The target was the bacterial ribosomal silencing factor RsfS: MLKPVGIAKLVAKKAEDKKAQEIVILELKNLTFLTDYFVIVSGNSNVQVKAIANAIVEELKEKKVWLKHIEGYQEANWILLDCHEVIIHIFHKERREYYQIEELWGDAKKISY

The starting binder was this nanobody, numbered sequentially along the chain: EVQLLESGGGLVQPGGSLRLSCAASGRTSNLIAMAWFRQAPGKERELVSEITHLGKTYYADSVKGRFTISRDNSKNTLYLQMNSLKPEDTAVYYCNAMVLSLASVEDYWGQGTLVTVSS

Computed backbone of the complex, before any changes:
Amino acid sequence: MLKPVGIAKLVAKKAEDKKAQEIVILELKNLTFLTDYFVIVSGNSNVQVKAIANAIVEELKEKKVWLKHIEGYQEANWILLDCHEVIIHIFHKERREYYQIEELWGDAKKISY
Amino acid sequence: EVQLLESGGGLVQPGGSLRLSCAASGRTSNLIAMAWFRQAPGKERELVSEITHLGKTYYADSVKGRFTISRDNSKNTLYLQMNSLKPEDTAVYYCNAMVLSLASVEDYWGQGTLVTVSS
């Protein structure tokens, strides 16, 4: 059974394999009780955003990590994958720069992978 | 939960101005953006303007240069200054708040305020 930090690193590595950019792991467990980690990544196009999401979903399935919920897959401007203790955000690069959701958590520790 | 209350709608002549307000209350700590949408009779609701938690703005092409979105963070109030109003701006205007809650992006809506621009 992978620990939440292990899931976050696995996801970040898989996103990197699919050429995602601006890959960030934020540690939230000391700032909120809602989840332990955000993994935030960017793709250069909606097609790449879907490809990154598909690769991550397949890897989570192989590792038997429960995927509870998916949002935004069809438009692929911002795909959210809910793994309970790890929340994965896959942005089109323009949407990433526009919302800058990581700035809501400016105090969060960034985790190396 | 976020509750949104719009005000400031009314009847105005073409070329006139109105200022819409939207007071937000409840759990507002995870607001990522607030927006104005509008819906004219027989049409789909459309995004008019949006402002993010960092102050970045978006305007639909049809309102650029005429409308200005702004936010007073101390009062949790969203504004839309509408200048040079045209009959095609006639619609019910809705306040929207986009919140990142837990593991979901959620939209909250006000009940709307009517803007009528009559020639």

All the structures and binding outcomes here were predicted by computation, and none was measured.

## Candidate 1: Y58→N and A103→E

With Y58→N in CDR2 and A103→E in CDR3, the first candidate scored level with its parent, the starting design. The asparagine rested against the target's Y98, which the tyrosine had only grazed. Position 103 traded contact with target D82 for a backbone hydrogen bond to H69, and the binder's L102 picked up target T32 and F38. These new contacts brought no net benefit, so neither replacement was kept.

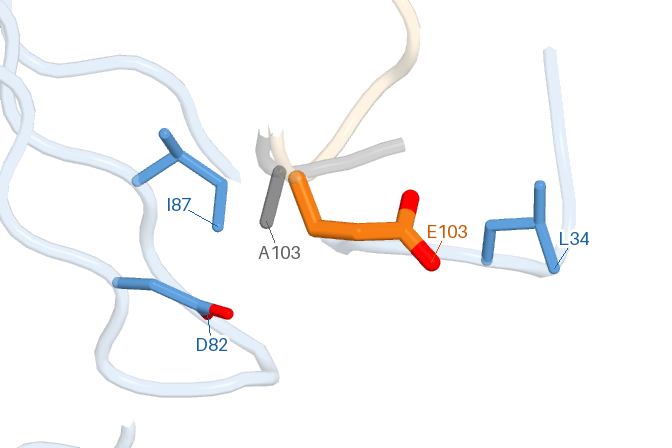
A103→E beside target L34, D82 and I87, with the old side chain in gray, the new one in orange and target residues in blue. These views use one predicted model apiece and draw its polar contacts as dashes; a bond that most other predictions lack is treated as absent in the text.

## Candidate 2: A103→S

On its own, A103→S left the score essentially unchanged. Serine adds just a hydroxyl to alanine, and it lay against the target's D82 as alanine had. Elsewhere, the binder's I32 exchanged target L104 for Y99. The starting design remained the parent.

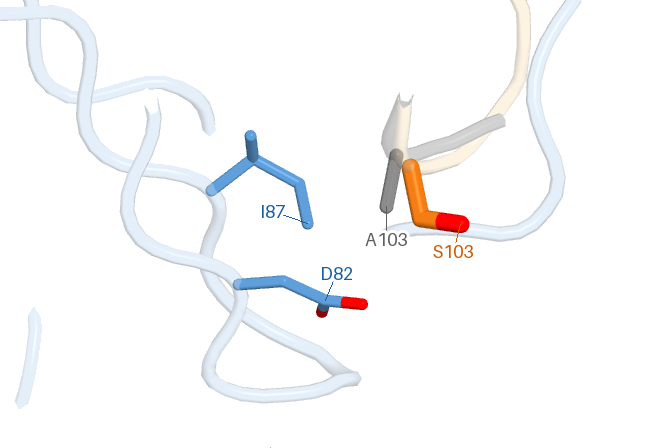
A103→S with target D82 and I87.

## Candidate 3: L102→I

The CDR3 replacement L102→I was predicted to stabilize the complex. Leucine had touched L34 in a target loop, while isoleucine reached both L34 and T35. The two side chains are equal in size, but isoleucine branches closer to the backbone, so shape probably made the difference. The gain came even though binder E50 lost its packing against target Y99 and binder A103 loosened from target D82. This candidate became the parent.

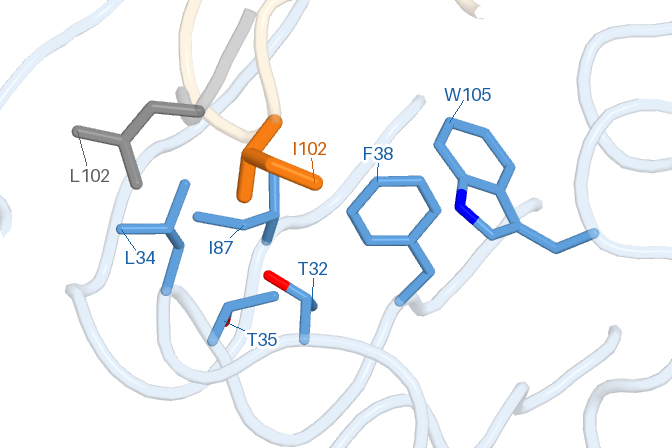
L102→I among target T32, L34, T35, F38, I87 and W105.

## Candidate 4: L31→V and E50→V

Pairing L31→V in CDR1 with E50→V in CDR2 gave a candidate that scored far below the parent. It could not be placed reliably on the target, leaving only the old contacts to reason from. The binder's L31 had merely brushed target L104, whereas E50 had hydrogen-bonded to target Y98 and Y99. A valine side chain cannot make those bonds, which made E50→V the likelier cause, although it was never tested alone.

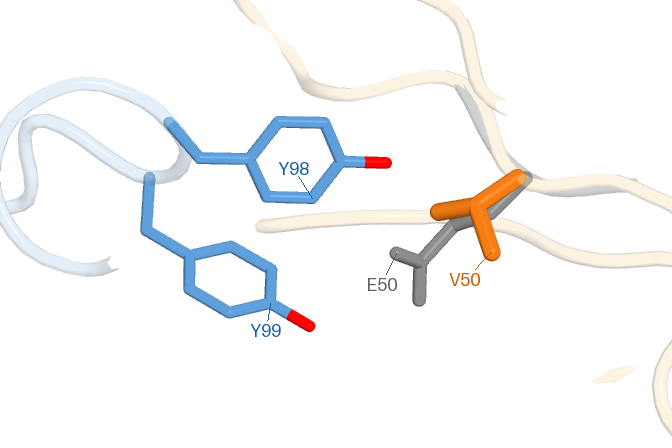
E50→V laid onto the parent's pose, next to target Y98 and Y99.

## Candidate 5: T52→D and I102→V

T52→D together with I102→V was far inferior by the score, and again no dependable binding arrangement emerged. In the parent, T52 had sat against target Y98 and Y99, and I102 against target L34 and T35. Aspartate would put a charge beside those aromatic rings and near the binder's own E50, while valine would shorten the reach toward the loop. Either could have hurt.

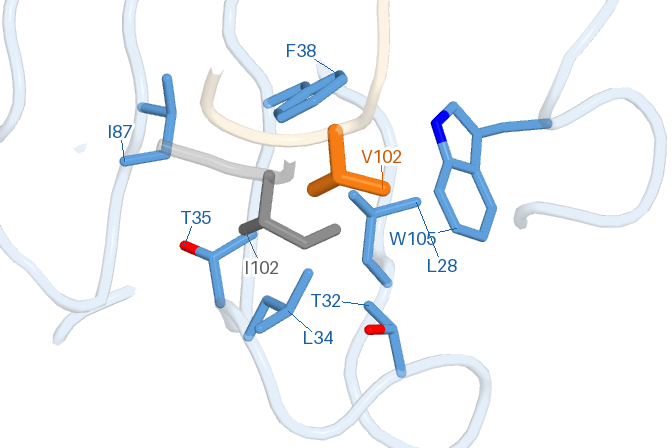
I102→V amid target residues including L34, T35, F38 and W105.

## Candidate 6: T52→W and S104→R

The combination of T52→W and S104→R was predicted to destabilize the complex greatly, and its position on the target was uncertain. The binder's S104 had only skimmed target E71 and L80, but T52 had fitted closely against target Y98 and Y99. Tryptophan may have been too bulky there. Both candidates that altered T52 suggested a preference for something small and uncharged, though each carried a second replacement.

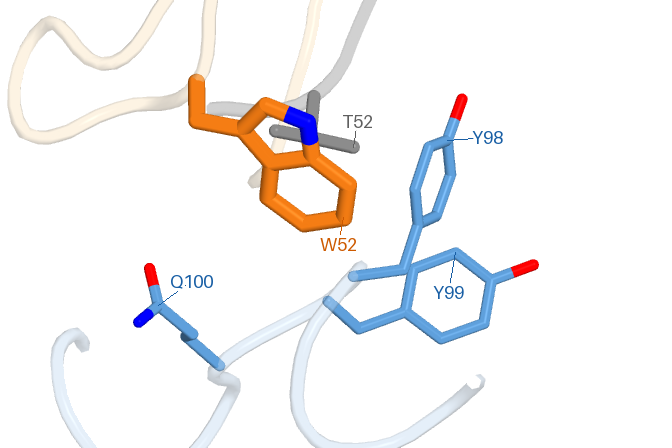
T52→W with target Y98, Y99 and Q100.

## Candidate 7: A103→S

A103→S returned, now on the parent carrying I102, and scored about the same as that parent. Alanine had made only glancing contacts with target H69, E71, L80, D82 and I87. With serine, a backbone hydrogen bond formed to H69. That added bond did not amount to a better design, and the replacement was set aside.

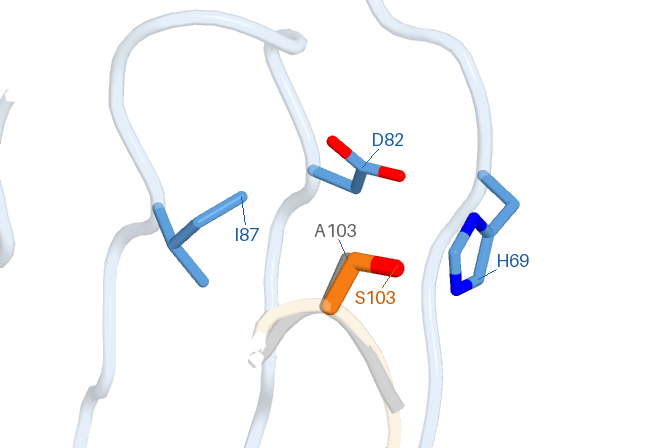
A103→S near target H69, D82 and I87.

## Candidate 8: H53→Q and L100→Q

Two glutamines, from H53→Q and L100→Q, put this candidate far below the parent in score. The binder's H53 had hydrogen-bonded to the target backbone at Y99 and Q100 and leaned on E103 and L104. Glutamine kept only the L104 contact. At binder position 100, glutamine held on to target F38 and hydrogen-bonded to H89, but gave up leucine's contacts with I101 and W105. Since both sites lost something, the cost could not be assigned to one.

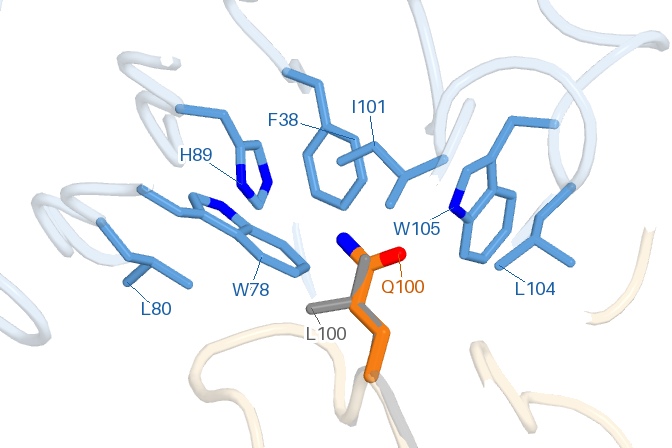
L100→Q among target residues including F38, H89, I101 and W105.

## Candidate 9: K56→G and V105→N

The candidate with K56→G and V105→N was inferior by the score. Glycine lost the lysine's hydrogen bond to the backbone of target E97 and most of its contact with Y98. Asparagine preserved valine's backbone hydrogen bond to target E71 and its contact with W78, although a polar amide may suit that ring less well. The binder's L100 also slipped away from target F38.

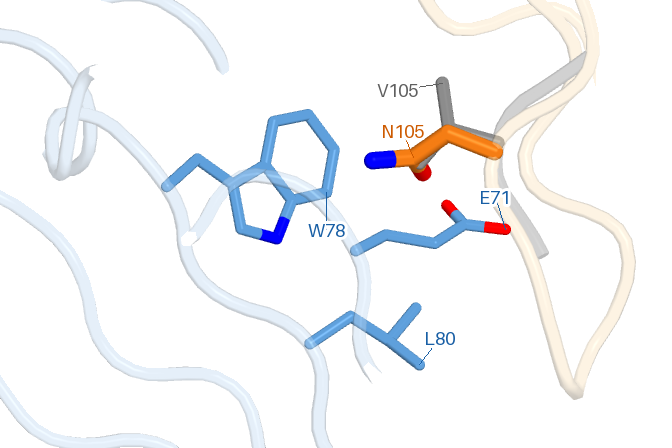
V105→N beside target E71, W78 and L80.

## Candidate 10: M98→I and L100→W

A large destabilization was predicted for M98→I with L100→W, both in CDR3. Methionine had lain against target Y99, which the shorter isoleucine scarcely reached. Tryptophan kept leucine's target partners, F38, H89, I101 and W105, and added W78 and L104. Meanwhile binder A103 gained a backbone hydrogen bond to target H69, and binder H53 lost its bond to the backbone of target Q100. The big ring touched more of the target, but it may have crowded the site.

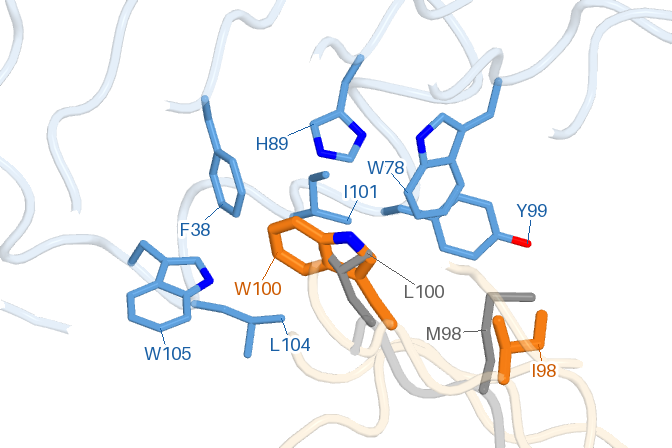
L100→W and M98→I with target residues including F38, W78, Y99 and W105.

## Candidate 11: L31→I

L31→I made no appreciable difference to the score. Both isomers only brushed the target's L104, and a new contact between binder A33 and target Y99 brought no evident advantage. The same exchange had helped at binder position 102, but here, at the fringe of the interface, shape presumably mattered less. The parent stayed as it was.

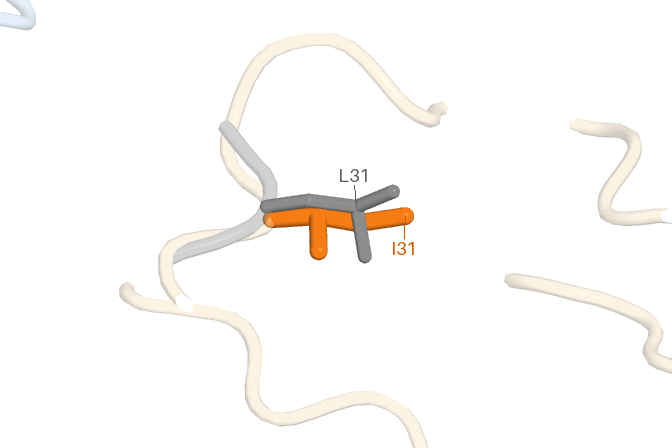
L31→I, with no target residue close enough to be drawn.

## Candidate 12: T57→V and L100→W

Combined with T57→V, L100→W scored far below the parent. Binder position 57 hardly met target Y98 with either side chain. Tryptophan retained leucine's contacts and added target L104, so no lost contact explained the drop. Two large setbacks with different accompanying replacements pointed toward tryptophan being too big for position 100, though no candidate isolated it.

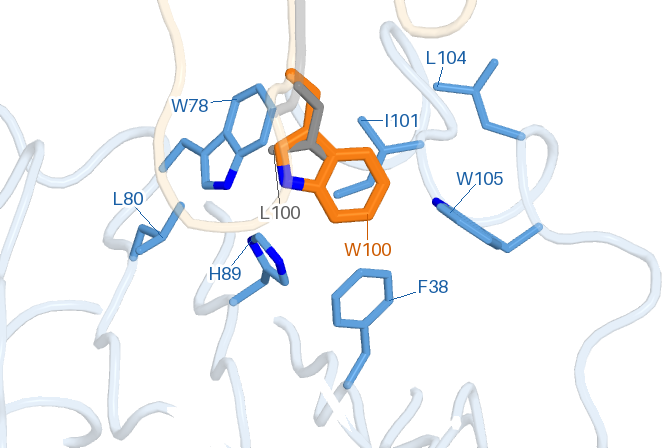
L100→W surrounded by target residues including F38, H89, I101, L104 and W105.

## Candidate 13: N30→G and S101→R

N30→G in CDR1 and S101→R in CDR3 made a candidate that was superior by the score. The contacts offered little explanation. Asparagine had grazed target L104 and W105, glycine grazed only L104, and neither residue at binder position 101 held a lasting contact. The binder's A103 did regain target D82. A change in loop conformation was possible, but neither replacement could be credited separately. Both were carried into the new parent.

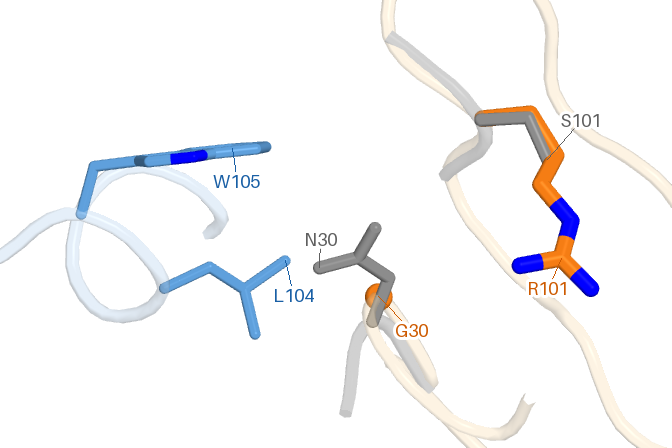
N30→G and S101→R with target L104 and W105.

## Candidate 14: G30→V and I32→T

By the score, the CDR1 pair G30→V and I32→T was greatly inferior. Valine made no consistent contact, and threonine met target Y99 in place of isoleucine's W78 and L104. Although binder M98 gained target W78, binder H53 lost its hydrogen bond to the backbone of target Y99, and binder L100 left target H89. A smaller, more polar residue at 32 may have unsettled this hydrophobic patch, or losing glycine may have strained the loop.

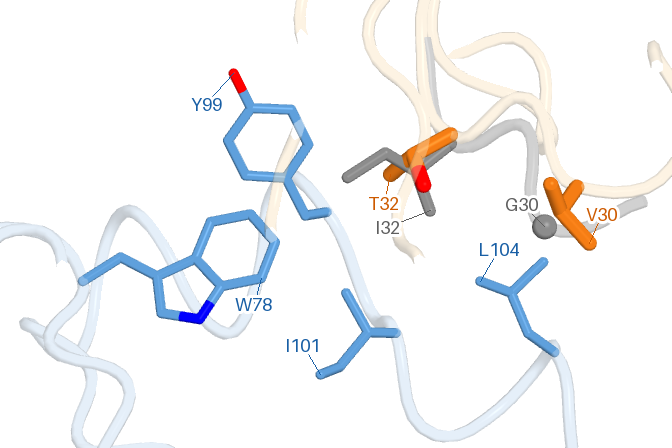
I32→T and G30→V with target W78, Y99, I101 and L104.

## Candidate 15: I102→T and V105→L

Together, I102→T and V105→L were predicted to destabilize the complex. Threonine still lay against target L34 and T35, and leucine kept both the backbone hydrogen bond to target E71 and the contact with W78. The unchanged partners left the result unexplained. Threonine's hydroxyl may have suited the largely nonpolar surface poorly, or leucine's different branching may have fitted W78 less well.

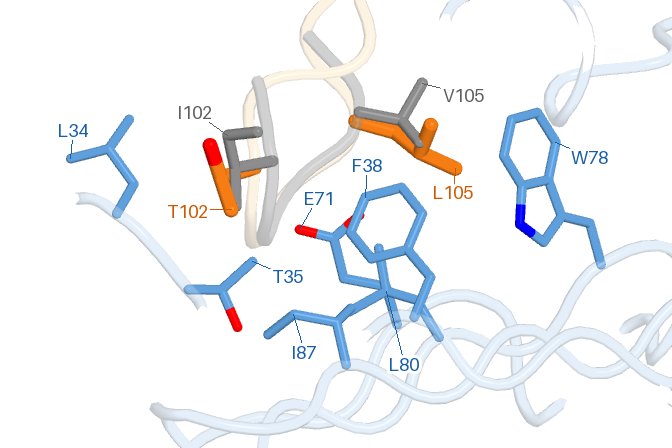
I102→T and V105→L with target residues including L34, T35, E71 and W78.

## Candidate 16: L100→D and A103→S

With L100→D and A103→S, the candidate scored above the parent and took its place. Aspartate exchanged leucine's packing against target H89, I101 and W105 for a hydrogen bond to W105. Position 103 swapped target D82 for a backbone hydrogen bond to H69. The binder's I32, A33 and E50 all settled against target Y99, while I32 left target L104.

A103→S had twice been neutral on earlier parents, which suggested that the aspartate, or the pairing, mattered. A short carboxylate side chain can accept a hydrogen bond from a tryptophan ring, and it may have left room for a closer fit around target Y99.

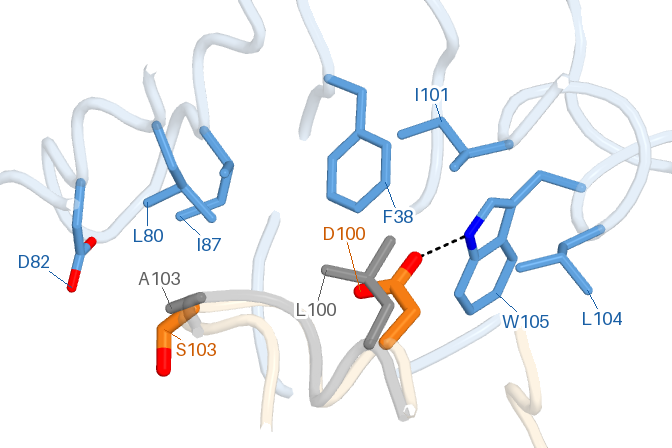
L100→D and A103→S with target residues including F38, D82, I101 and W105.

## Candidate 17: K56→F and V105→I

K56→F with V105→I scored on a par with the new parent. Phenylalanine stayed against target Y98 but lost lysine's hydrogen bonds to target Q100 and the E97 backbone. Isoleucine preserved valine's interactions with target E71 and W78 and added L80. Either the lysine's bonds were dispensable or the extra packing offset their loss. Neither replacement was retained.

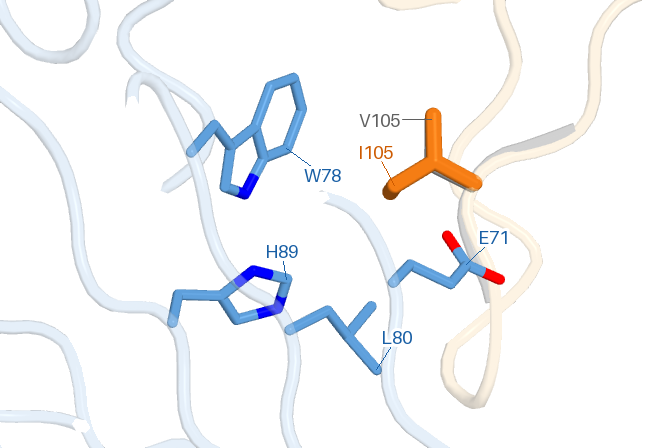
V105→I beside target E71, W78, L80 and H89.

## Candidate 18: Y58→T and R101→Y

Y58→T and R101→Y produced a candidate that scored below the parent, and both were dropped. By this stage the binder's Y58 rested against target Y98, a contact that threonine mostly lost. At binder position 101, arginine and tyrosine alike only skimmed target L34. The lost aromatic contact was a plausible cause, but Y58→N had been tolerated in the first candidate, so removing the arginine may also have mattered.

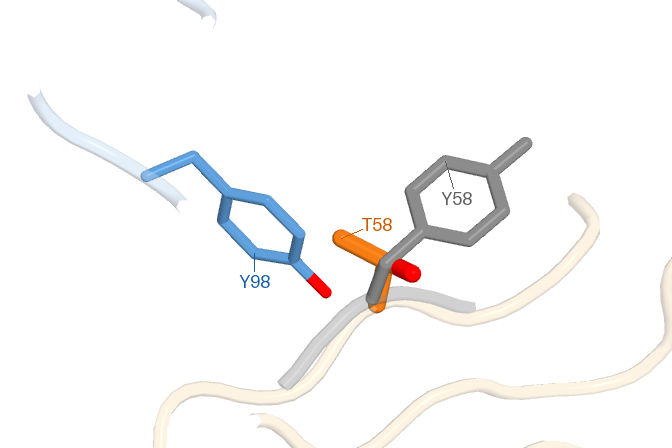
Y58→T next to target Y98.

## The resulting design

Candidate 16 was the best overall and scored far above the starting design. It carried N30→G, L100→D, S101→R, L102→I and A103→S, and its interface was predicted with confidence.

Its sequence was: EVQLLESGGGLVQPGGSLRLSCAASGRTSGLIAMAWFRQAPGKERELVSEITHLGKTYYADSVKGRFTISRDNSKNTLYLQMNSLKPEDTAVYYCNAMVDRISSVEDYWGQGTLVTVSS

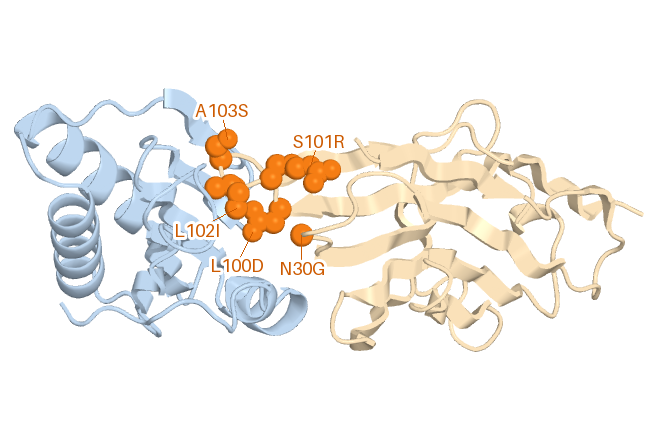
The whole final complex, with the target in pale blue, the binder in pale orange and side chains that differ from the start as orange spheres.

So what did RsfS want from a binder? The predictions favored a close fit around the target's Y98 and Y99. The binder supplied it with a hydrogen-bonding glutamate at 50, a small uncharged threonine at 52, and packing from A33, K56 and Y58. Its hydrophobic I32 and M98 bridged target Y99 and W78, while H53 bonded to the neighboring target backbone and L54 covered target Q100 and E103.

In CDR3, the predictions favored isoleucine at 102 against target L34 and T35, the only improvement traced to a single replacement. They also favored aspartate at 100, bonded to target W105, in company with serine at 103. Position 105 suited valine, and apparently isoleucine, against target W78, with its backbone bonded to target E71. Glycine at 30 and arginine at 101 helped as a pair, for unclear reasons.

The predictions disfavored tryptophan at binder position 100, bulk or negative charge at 52, threonine at 32 or 102, and loss of the hydrogen bonds from E50 or H53, though each warning came from paired replacements. Overall, they favored side chains whose size and shape fitted their site over those that simply touched more of the target.